# Designing an antibody Fv against a Hyphomicrobiales transcriptional regulatory protein

The target was a transcriptional regulatory protein from Hyphomicrobiales, or possibly one domain of it.

Target sequence: MVKDTIERDMEIENCPIRNILDRVGDKWSVLIISMLADEPRRFNELKRMIGDITQRVLTSTLRKLEADGLISRHVEPSSPPKVTYALTDLGRDLLETLKPLIIWAKDNFDDILLSRSQFEG

Starting Fv, numbered sequentially along each chain: VH: QVQLVESGGGVVQPGRSLRLSCAASGFTFSKRRMHWVRQAPGKGLEWVAVITTRLINTYYTDSVKGRFTISRDNSKNTLYLQMNTLRAEDTAVYYCARDLSVSPVSPKKAMDVWGKGTTVTVSS VL: DIQMTQSPSSLSASVGDRVTITCRASQSISDFLNWYQQKPGKAPKLLIYAASSLQSGVPSRFSGSGSGTDFTLTISSLQPEDFATYYCQQSYTNILTFGGGTKVEIK

Here is the predicted structure of the unmutated complex.
């Protein structure tokens, strides 16, 4: 008997490669991880550093990164409460794994742009 | 029982090299960040370096960058500090220390187990 | 690097005294602060992590408080075994730093 569609769907959801591609394919996730490389940052600090991200997108992206264990959220019990985001060791390992890809992209971007400009479809 | 034992200290001339070792036992070494901390005679503690669990990330205090290399061999449960181009100000007791964190997503960042230290003396 | 300034550098106190040691960071470090105790000729011992969390096996007379830039270690009733040097240490950035230490001596 062929396995049910449900089992196939669960295998897709549990695929490590697909799950990590959801993070590395999201430019906001990679940018946030990069901004946290040297020190923890507050929400408004991250928003200012990235520049072109909306508050809604930053909020949802931070939640996804926290849920995956790539960042941690720290609340100071002050008045008003202060929230700080920090890169976890897992998040830092991911960033180091991505650096060769980022370098490759930077080194080849002009060639890619040239190819795009010459493409007729 | 959890134990860290440093070795490799000694008396050396400036400009020479030493390699410190720290043998770990009683815990899962590969899951813990490891640190080196030093203390010059009559002085306070100075953090030297850290290595993460996956060997990808190392960080150093500014005064040792480019001269010291922290490394680990998880198959031997051993932490290393390669110290090149030694200077008089590197004279200290060097401690190996285990990070409190057992998980790469844990927020705990403290040194909960320390070795007895090994003494490095750099003099002419 | 984040500078950690401890006050006082030394103090004299009697058994039973309440002792307060302060630590100031050169920038906000949230609650990324630890406290250590060191006796002469011995390795340091972790007392407090995350500003206020008591390490397992540490007596309840030790407590930590603070966040941001200003932190306090308190010993509610000093015991003979508490005469030692105390260090704060930040873990906010990838480069960790210790305070200069506070020596607690018998009065």
């Amino acid at each position: 008997m062929v396995k049910d569609t449900i089992e196939r769907d669960m295998e897709i959801e549990n695929c490590p490669i697909r799950n990590i591609l959801d993070r590395v394919g999201d430019k906001w996730s990679v940018l946030i991880i990069s901004m946290l490389a040297d020190e923890p940052r507050r929400f408004n600090e991250l928003k200012r550093m990235i520049g072109d991200i909306t508050q809604r997108v930053l909020t949802s992206t931070l939640r996804k990164l926290e849920a995956d264990g790539l960042i941690s959220r720290h609340v100071e019990p002050s008045s008003p409460p202060k929230v700080t985001y920090a890169l976890t060791d897992l998040g830092r390992d991911l960033l180091e794994t991505l650096k060769p890809l980022i370098i490759w992209a930077k080194d080849n971007f002009d060639d890619i742009l040239l190819s795009r400009s010459q493409f007729e479809g | 029982q959890v134990q860290l034992v440093e070795s490799g200290g000694g008396v050396v001339q400036p400009g020479r090299s030493l390699r410190l070792s720290c043998a770990a036992s009683g815990f899962t070494f590969s899951k813990r960040r490891m640190h080196w901390v030093r203390q010059a005679p009559g002085k306070g503690l100075e953090w030297v370096a850290v290595i993460t669990t996956r060997l990808i990330n190392t960080y150093y205090t500014d005064s040792v960058k480019g001269r010291f290399t922290i490394s680990r061999d998880n198959s031997k449960n051993t932490l290393y500090l390669q110290m090149n181009t030694l200077r008089a100000e590197d004279t200290a007791v060097y401690y190996c220390a285990r990070d409190l964190s057992v998980s790469p997503v844990s927020p705990k960042k403290a040194m909960d187990v320390w070795g007895k230290g090994t003494t490095v003396t750099v003099s002419s | 690097d984040i500078q950690m300034t401890q006050s006082p550098s030394s103090l004299s106190a009697s058994v039973g005294d309440r002792v307060t040691i302060t630590c100031r960071a050169s920038q906000s470090i949230s609650d990324f602060l630890n406290w250590y105790q060191q006796k002469p000729g011995k390795a340091p011992k972790l007392l407090i992590y995350a500003a206020s969390s008591l390490q397992s096996g540490v007596p309840s007379r030790f407590s930590g408080s603070g966040s941001g830039t200003d932190f306090t270690l308190t010993i509610s009733s000093l015991q003979p075994e508490d005469f030692a040097t105390y260090y704060c240490q930040q873990s906010y950035t990838n480069i960790l730093t210790f305070g200069g230490g506070t020596k607690v001596e018998i009065k």

All the structures and outcomes described here were predicted by computer, and none was measured in an experiment.

## The heavy-chain loops at target Asp89, Leu90 and Asp93

The first variant changed heavy-chain arginine 54 to valine, heavy-chain proline 104 to glycine and light-chain isoleucine 95 to proline, and its predicted affinity was lower than that of the starting design. In CDR-H2, Arg54 had formed a salt bridge with target Asp93. In CDR-H3, Pro104 had rested against target Leu90 and hydrogen-bonded, backbone to backbone, with Asp89 and Leu90. Ile95, in CDR-L3, had no consistent partner on the target.

The variant could not be placed reliably on the target. Losing a charge pair or loosening CDR-H3 with glycine could have been responsible, but the changes were not tested separately. The starting design remained the running best.

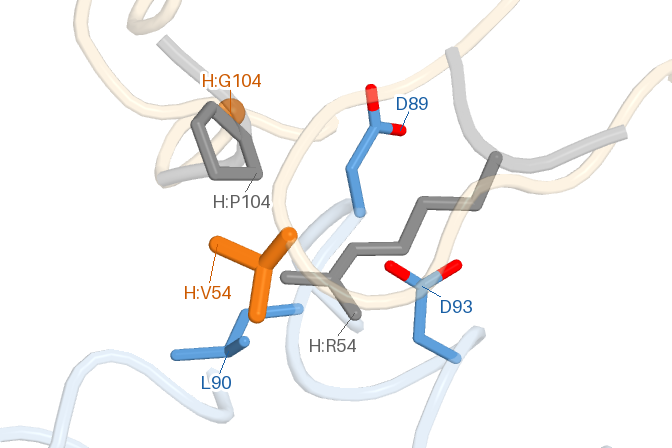
Heavy-chain proline 104 to glycine and arginine 54 to valine, with old side chains in gray, new ones in orange, and target Asp89, Leu90 and Asp93 in blue. Each close-up shows one of several predicted models, with close polar atoms joined by dashes; the text goes by what most predictions agree on, which may be fewer bonds.

## CDR-L3 and the target loop at Pro40

Changing light-chain tyrosine 92 to glutamate was expected to hurt binding. The tyrosine had lain against target Pro40 and formed a hydrogen bond to its backbone, whereas the glutamate variant had no dependable binding position. A carboxylate is a poor substitute for a ring against proline, and nearby target Glu39 may also have repelled it.

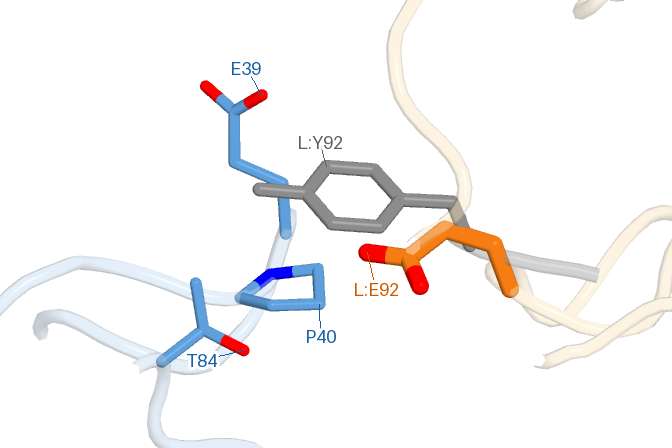
Light-chain tyrosine 92 to glutamate, with target Glu39, Pro40 and Thr84.

Light-chain tyrosine 92 to arginine also lowered predicted affinity, and again the arrangement of the complex was uncertain. Since both charges fared poorly, repulsion could not be the whole explanation. More probably, both variants missed the aromatic surface that had met target Pro40. Neither was kept.

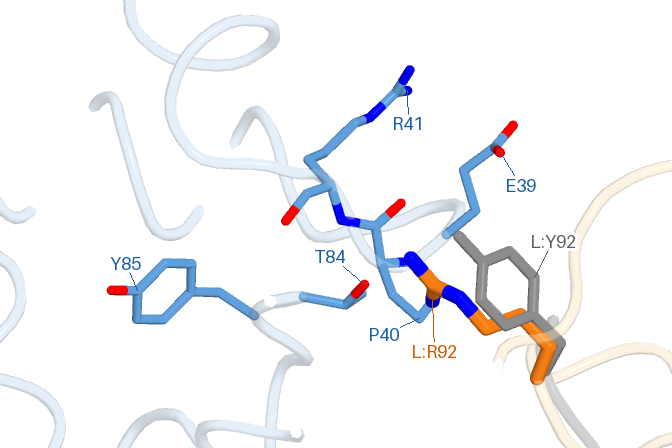
Light-chain tyrosine 92 to arginine, superimposed on the earlier design's pose, with target Glu39, Pro40, Arg41, Thr84 and Tyr85.

## CDR-H2 along the target helix

With heavy-chain asparagine 57 changed to methionine, predicted affinity fell. Asn57 had sat against target Arg92 and Glu96 and hydrogen-bonded to Asp93. That helical face is highly charged, so a compact amide plausibly suited it better than a longer, nonpolar side chain. The modelled complex was too uncertain to show where the methionine went, and the change was dropped.

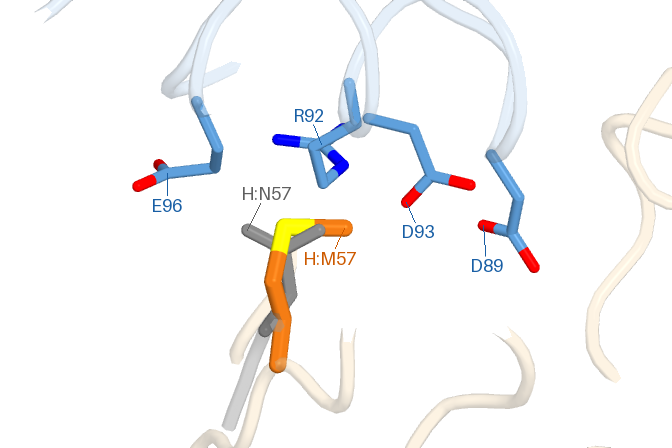
Heavy-chain asparagine 57 to methionine, with target Asp89, Arg92, Asp93 and Glu96.

Heavy-chain threonine 52 to isoleucine left predicted affinity about the same. The threonine had only grazed target Asp89, and the larger isoleucine made fuller contact. Meanwhile, heavy-chain Arg33 lost its close packing against that aspartate, and light-chain Asn94 lost its hydrogen bond to target Arg92. The gain and losses may have cancelled, and the starting design stayed the running best.

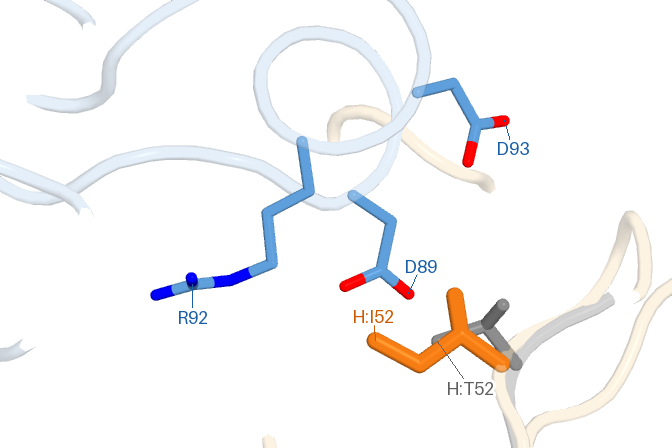
Heavy-chain threonine 52 to isoleucine, with target Asp89, Arg92 and Asp93.

## CDR-L3 at target Glu39 and Pro40

Changing light-chain tyrosine 92 to phenylalanine was expected to help binding. Removing the hydroxyl cost the hydrogen bond to the backbone of target Pro40, but the ring stayed against the proline and now lay against Glu39 too. Together with the charged substitutions, this suggested that the ring was the valuable part. A hydroxyl must shed water to enter an interface, and its hydrogen bond does not always repay that cost. This variant became the running best.

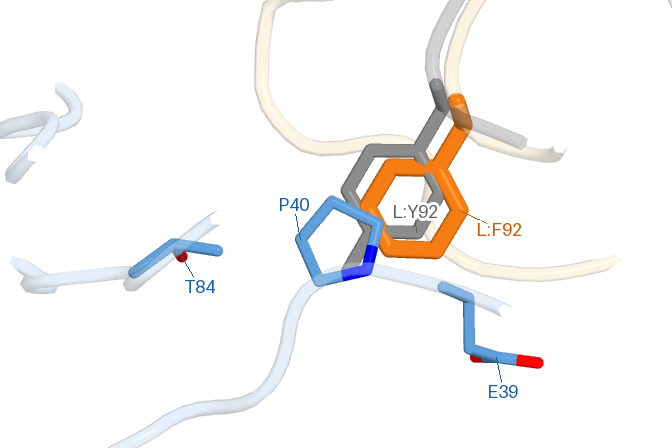
Light-chain tyrosine 92 to phenylalanine, with target Glu39, Pro40 and Thr84.

## CDR-H3 and the patch at target Gly69 and Leu90

The next variant changed heavy-chain arginine 54 to isoleucine, valine 105 to glycine and lysine 108 to glycine, and predicted affinity was much lower. In the running best, Val105 had nestled against target Gly69, Thr88 and Leu90, while Arg54 and Lys108 had only brushed target Asp93 and His74, respectively.

No trustworthy pose emerged, and the variant was discarded. Loss of the valine's nonpolar contact was a natural suspect, although the glycines could also have made the loop too flexible, and positive charge had been removed as well.

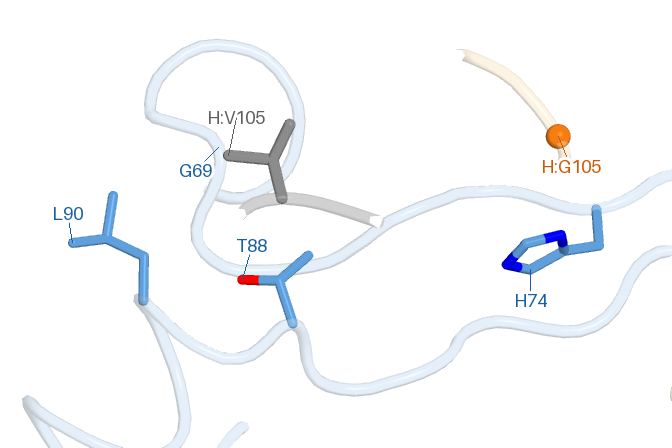
Heavy-chain valine 105 to glycine, superimposed on the earlier design's pose, with target Gly69, His74, Thr88 and Leu90.

Heavy-chain valine 105 to tyrosine raised predicted affinity and was carried forward. The tyrosine kept the contacts with target Gly69 and Leu90 but not Thr88, and heavy-chain Pro107 lost its contact with target Ser72. Glycine leaves room for a neighbouring side chain, so a broad ring may have covered this patch better, but the contacts alone did not explain the gain.

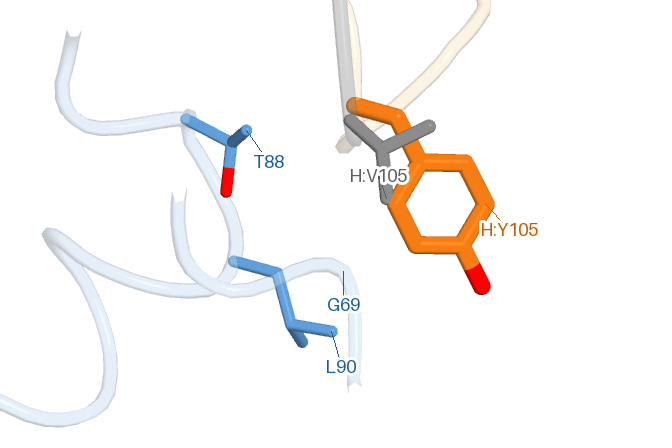
Heavy-chain valine 105 to tyrosine, with target Gly69, Thr88 and Leu90.

## CDR-L1 between target Pro40 and His74

Light-chain phenylalanine 32 to isoleucine was expected to hurt binding severely. The phenylalanine had spanned target Pro40, in a loop, and His74, on a strand, and without it the Fv had no well-defined placement. Isoleucine is also hydrophobic, so shape was the likelier problem: a shorter, branched side chain lacks the reach and flat face of a ring. Phe32 was retained.

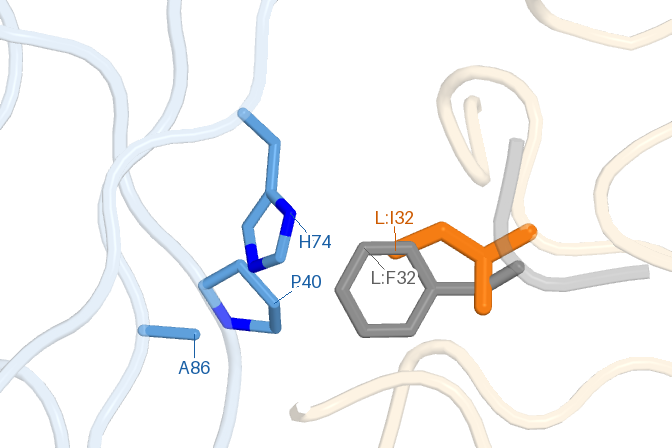
Light-chain phenylalanine 32 to isoleucine, with target Pro40, His74 and Ala86.

## CDR-H3 where the target's strand leads into its helix

When heavy-chain serine 103 was changed to lysine, predicted affinity was lower. The serine had made only glancing contact with target Asp89, and the lysine found no lasting partner despite its complementary charge. Heavy-chain Tyr105 gained contact with target Thr88, but heavy-chain Pro104 lost its backbone hydrogen bonds to target Asp89 and Leu90. The longer side chain seemed to have shifted the loop, and the change was not kept.

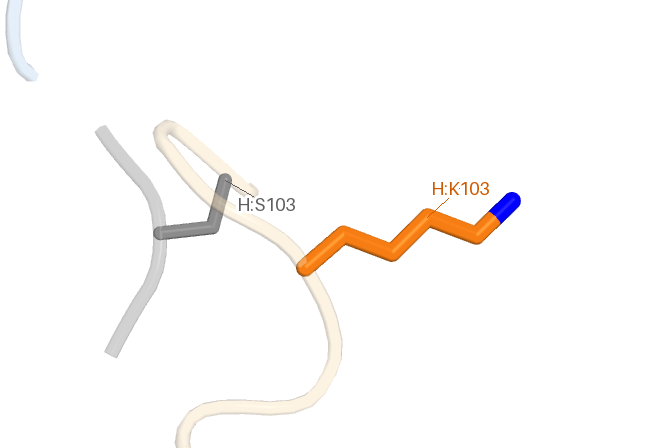
Heavy-chain serine 103 to lysine, with the old binder superimposed on the new pose and no target residue near enough to be drawn.

Heavy-chain proline 107 to serine gave a higher predicted affinity and a new running best. The proline had leaned on target His74 and Ala86. Serine instead hydrogen-bonded to target Ser72 and the backbone of Leu87, while heavy-chain Ser106 gained a main-chain hydrogen bond with the backbone of target Asp89. Besides supplying a hydroxyl, the change may have freed the loop to follow the target's backbone more closely.

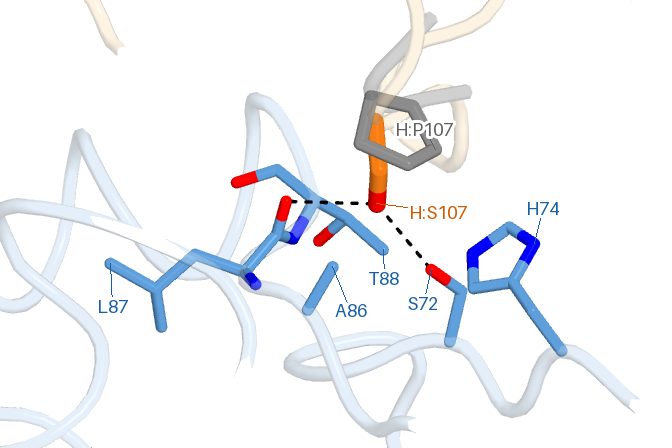
Heavy-chain proline 107 to serine, with target Ser72, His74, Ala86, Leu87 and Thr88.

Changing heavy-chain proline 104 to tyrosine was expected to hurt binding. The backbone bonds to target Asp89 and Leu90 survived, and the tyrosine pressed against both residues and against Asp93, to which it also hydrogen-bonded. The backbone of heavy-chain Leu55 gained a hydrogen bond to target Asp93, and heavy-chain Asn57 came against target Arg92.

However, heavy-chain Arg54 lost its salt bridge to target Asp93. Leaving that carboxylate without a charged partner may have outweighed all the additions. The running best kept its proline.

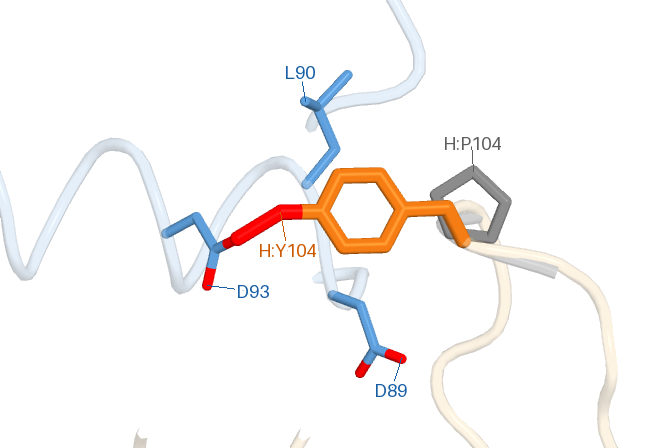
Heavy-chain proline 104 to tyrosine, with target Asp89, Leu90 and Asp93.

## The heavy chain at target Arg92 and Asp93

Heavy-chain tyrosine 59 to histidine, in CDR-H2, lowered predicted affinity and was set aside. The tyrosine had hydrogen-bonded to target Arg92, which the histidine scarcely reached. Histidine can accept a hydrogen bond, but it was probably too short to do so here.

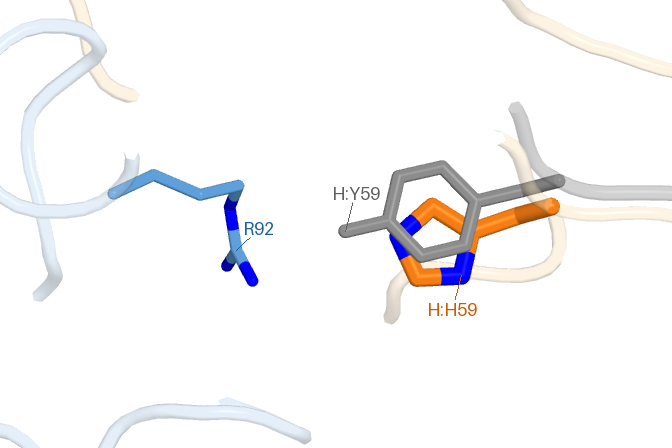
Heavy-chain tyrosine 59 to histidine, with target Arg92.

A variant combining heavy-chain arginine 54 to lysine, proline 104 to arginine and tyrosine 105 to leucine was expected to help binding, and it became the running best. The salt bridge to target Asp93 passed from CDR-H2 to CDR-H3: Lys54 only skimmed the aspartate, while Arg104 paired with it and preserved the backbone bonds to target Asp89 and Leu90. Leu105 covered target Gly69 and Leu90 as the tyrosine had, and heavy-chain Asn57 gained contact with target Arg92.

The contrast with tyrosine at heavy-chain position 104 supported the idea that target Asp93 preferred a positive partner, though no single change could be credited.

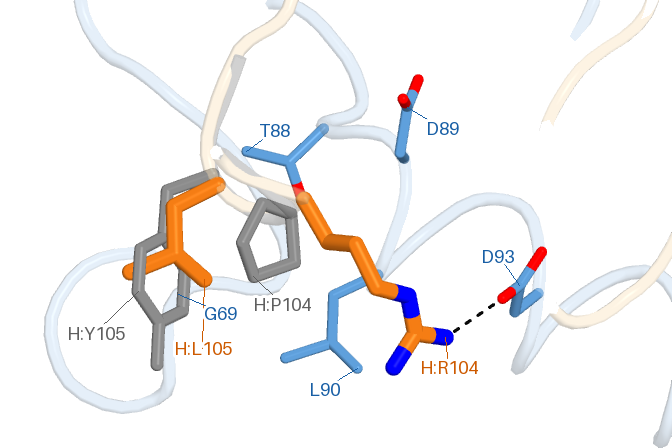
Heavy-chain proline 104 to arginine and tyrosine 105 to leucine, with target Gly69, Thr88, Asp89, Leu90 and Asp93.

## Across target Asp89, Ser72 and Pro40

Changing heavy-chain arginine 33 to threonine, heavy-chain serine 107 to leucine and light-chain phenylalanine 92 to tyrosine made predicted affinity far lower. Arg33, in CDR-H1, had formed a salt bridge with target Asp89. Ser107 had hydrogen-bonded to target Ser72 and Leu87, and Phe92 had lain against target Glu39 and Pro40.

The variant's position on the target was unresolved, and it was rejected. Threonine has no charge, leucine has no hydroxyl, and tyrosine had already fared worse than phenylalanine at light-chain position 92, so each change could have contributed.

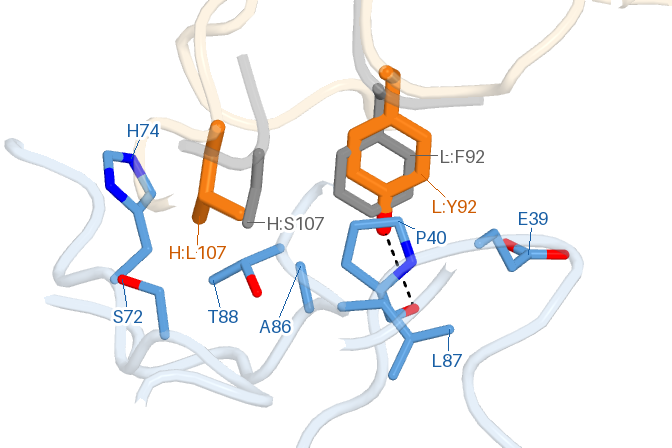
Heavy-chain serine 107 to leucine and light-chain phenylalanine 92 to tyrosine, with target Glu39, Pro40, Ser72, His74, Ala86, Leu87 and Thr88.

## The interface as a whole

The best design overall differed from the start by heavy-chain Lys54, Arg104, Leu105 and Ser107 and light-chain Phe92. Its predicted affinity was much higher than that of the starting design, and its interface was modelled with confidence.

Final sequence: VH: QVQLVESGGGVVQPGRSLRLSCAASGFTFSKRRMHWVRQAPGKGLEWVAVITTKLINTYYTDSVKGRFTISRDNSKNTLYLQMNTLRAEDTAVYYCARDLSVSRLSSKKAMDVWGKGTTVTVSS VL: DIQMTQSPSSLSASVGDRVTITCRASQSISDFLNWYQQKPGKAPKLLIYAASSLQSGVPSRFSGSGSGTDFTLTISSLQPEDFATYYCQQSFTNILTFGGGTKVEIK

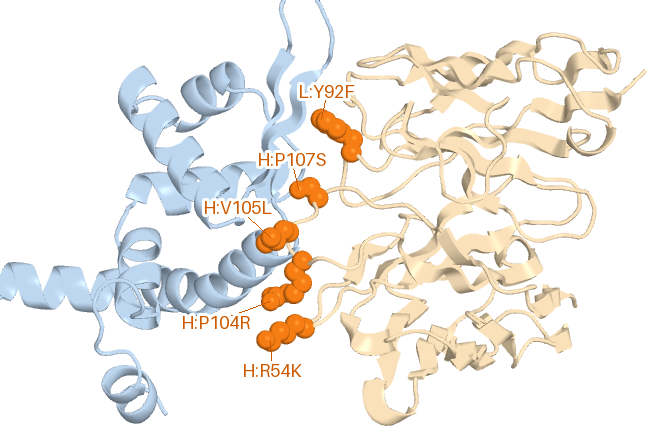
The whole final complex, with the target in pale blue, the binder in pale orange and the side chains that differ from the start as orange spheres.

Along the target's helix, the predictions favored positive partners for Asp89 and Asp93, supplied by heavy-chain Arg33 and Arg104, although neither arginine was tested in isolation. Near target Arg92, they preferred a compact amide at heavy-chain position 57 and the reach of tyrosine at 59.

In CDR-H3, they favored a backbone bonded to target Asp89 and Leu90, with a small serine at heavy-chain position 103 and a hydrogen-bonding serine at 107. Heavy-chain position 105 did best with a sizeable, largely nonpolar side chain over target Gly69 and Leu90. Around target Pro40, they favored aromatic rings at light-chain positions 32 and 92, with phenylalanine the best residue tried at each.

The predictions argued against charge at light-chain position 92, loss of the ring at light-chain position 32, and combined changes that put glycine into CDR-H3. They also disfavored variants that gained contacts while giving up that loop's backbone bonds or leaving target Asp93 without a salt bridge.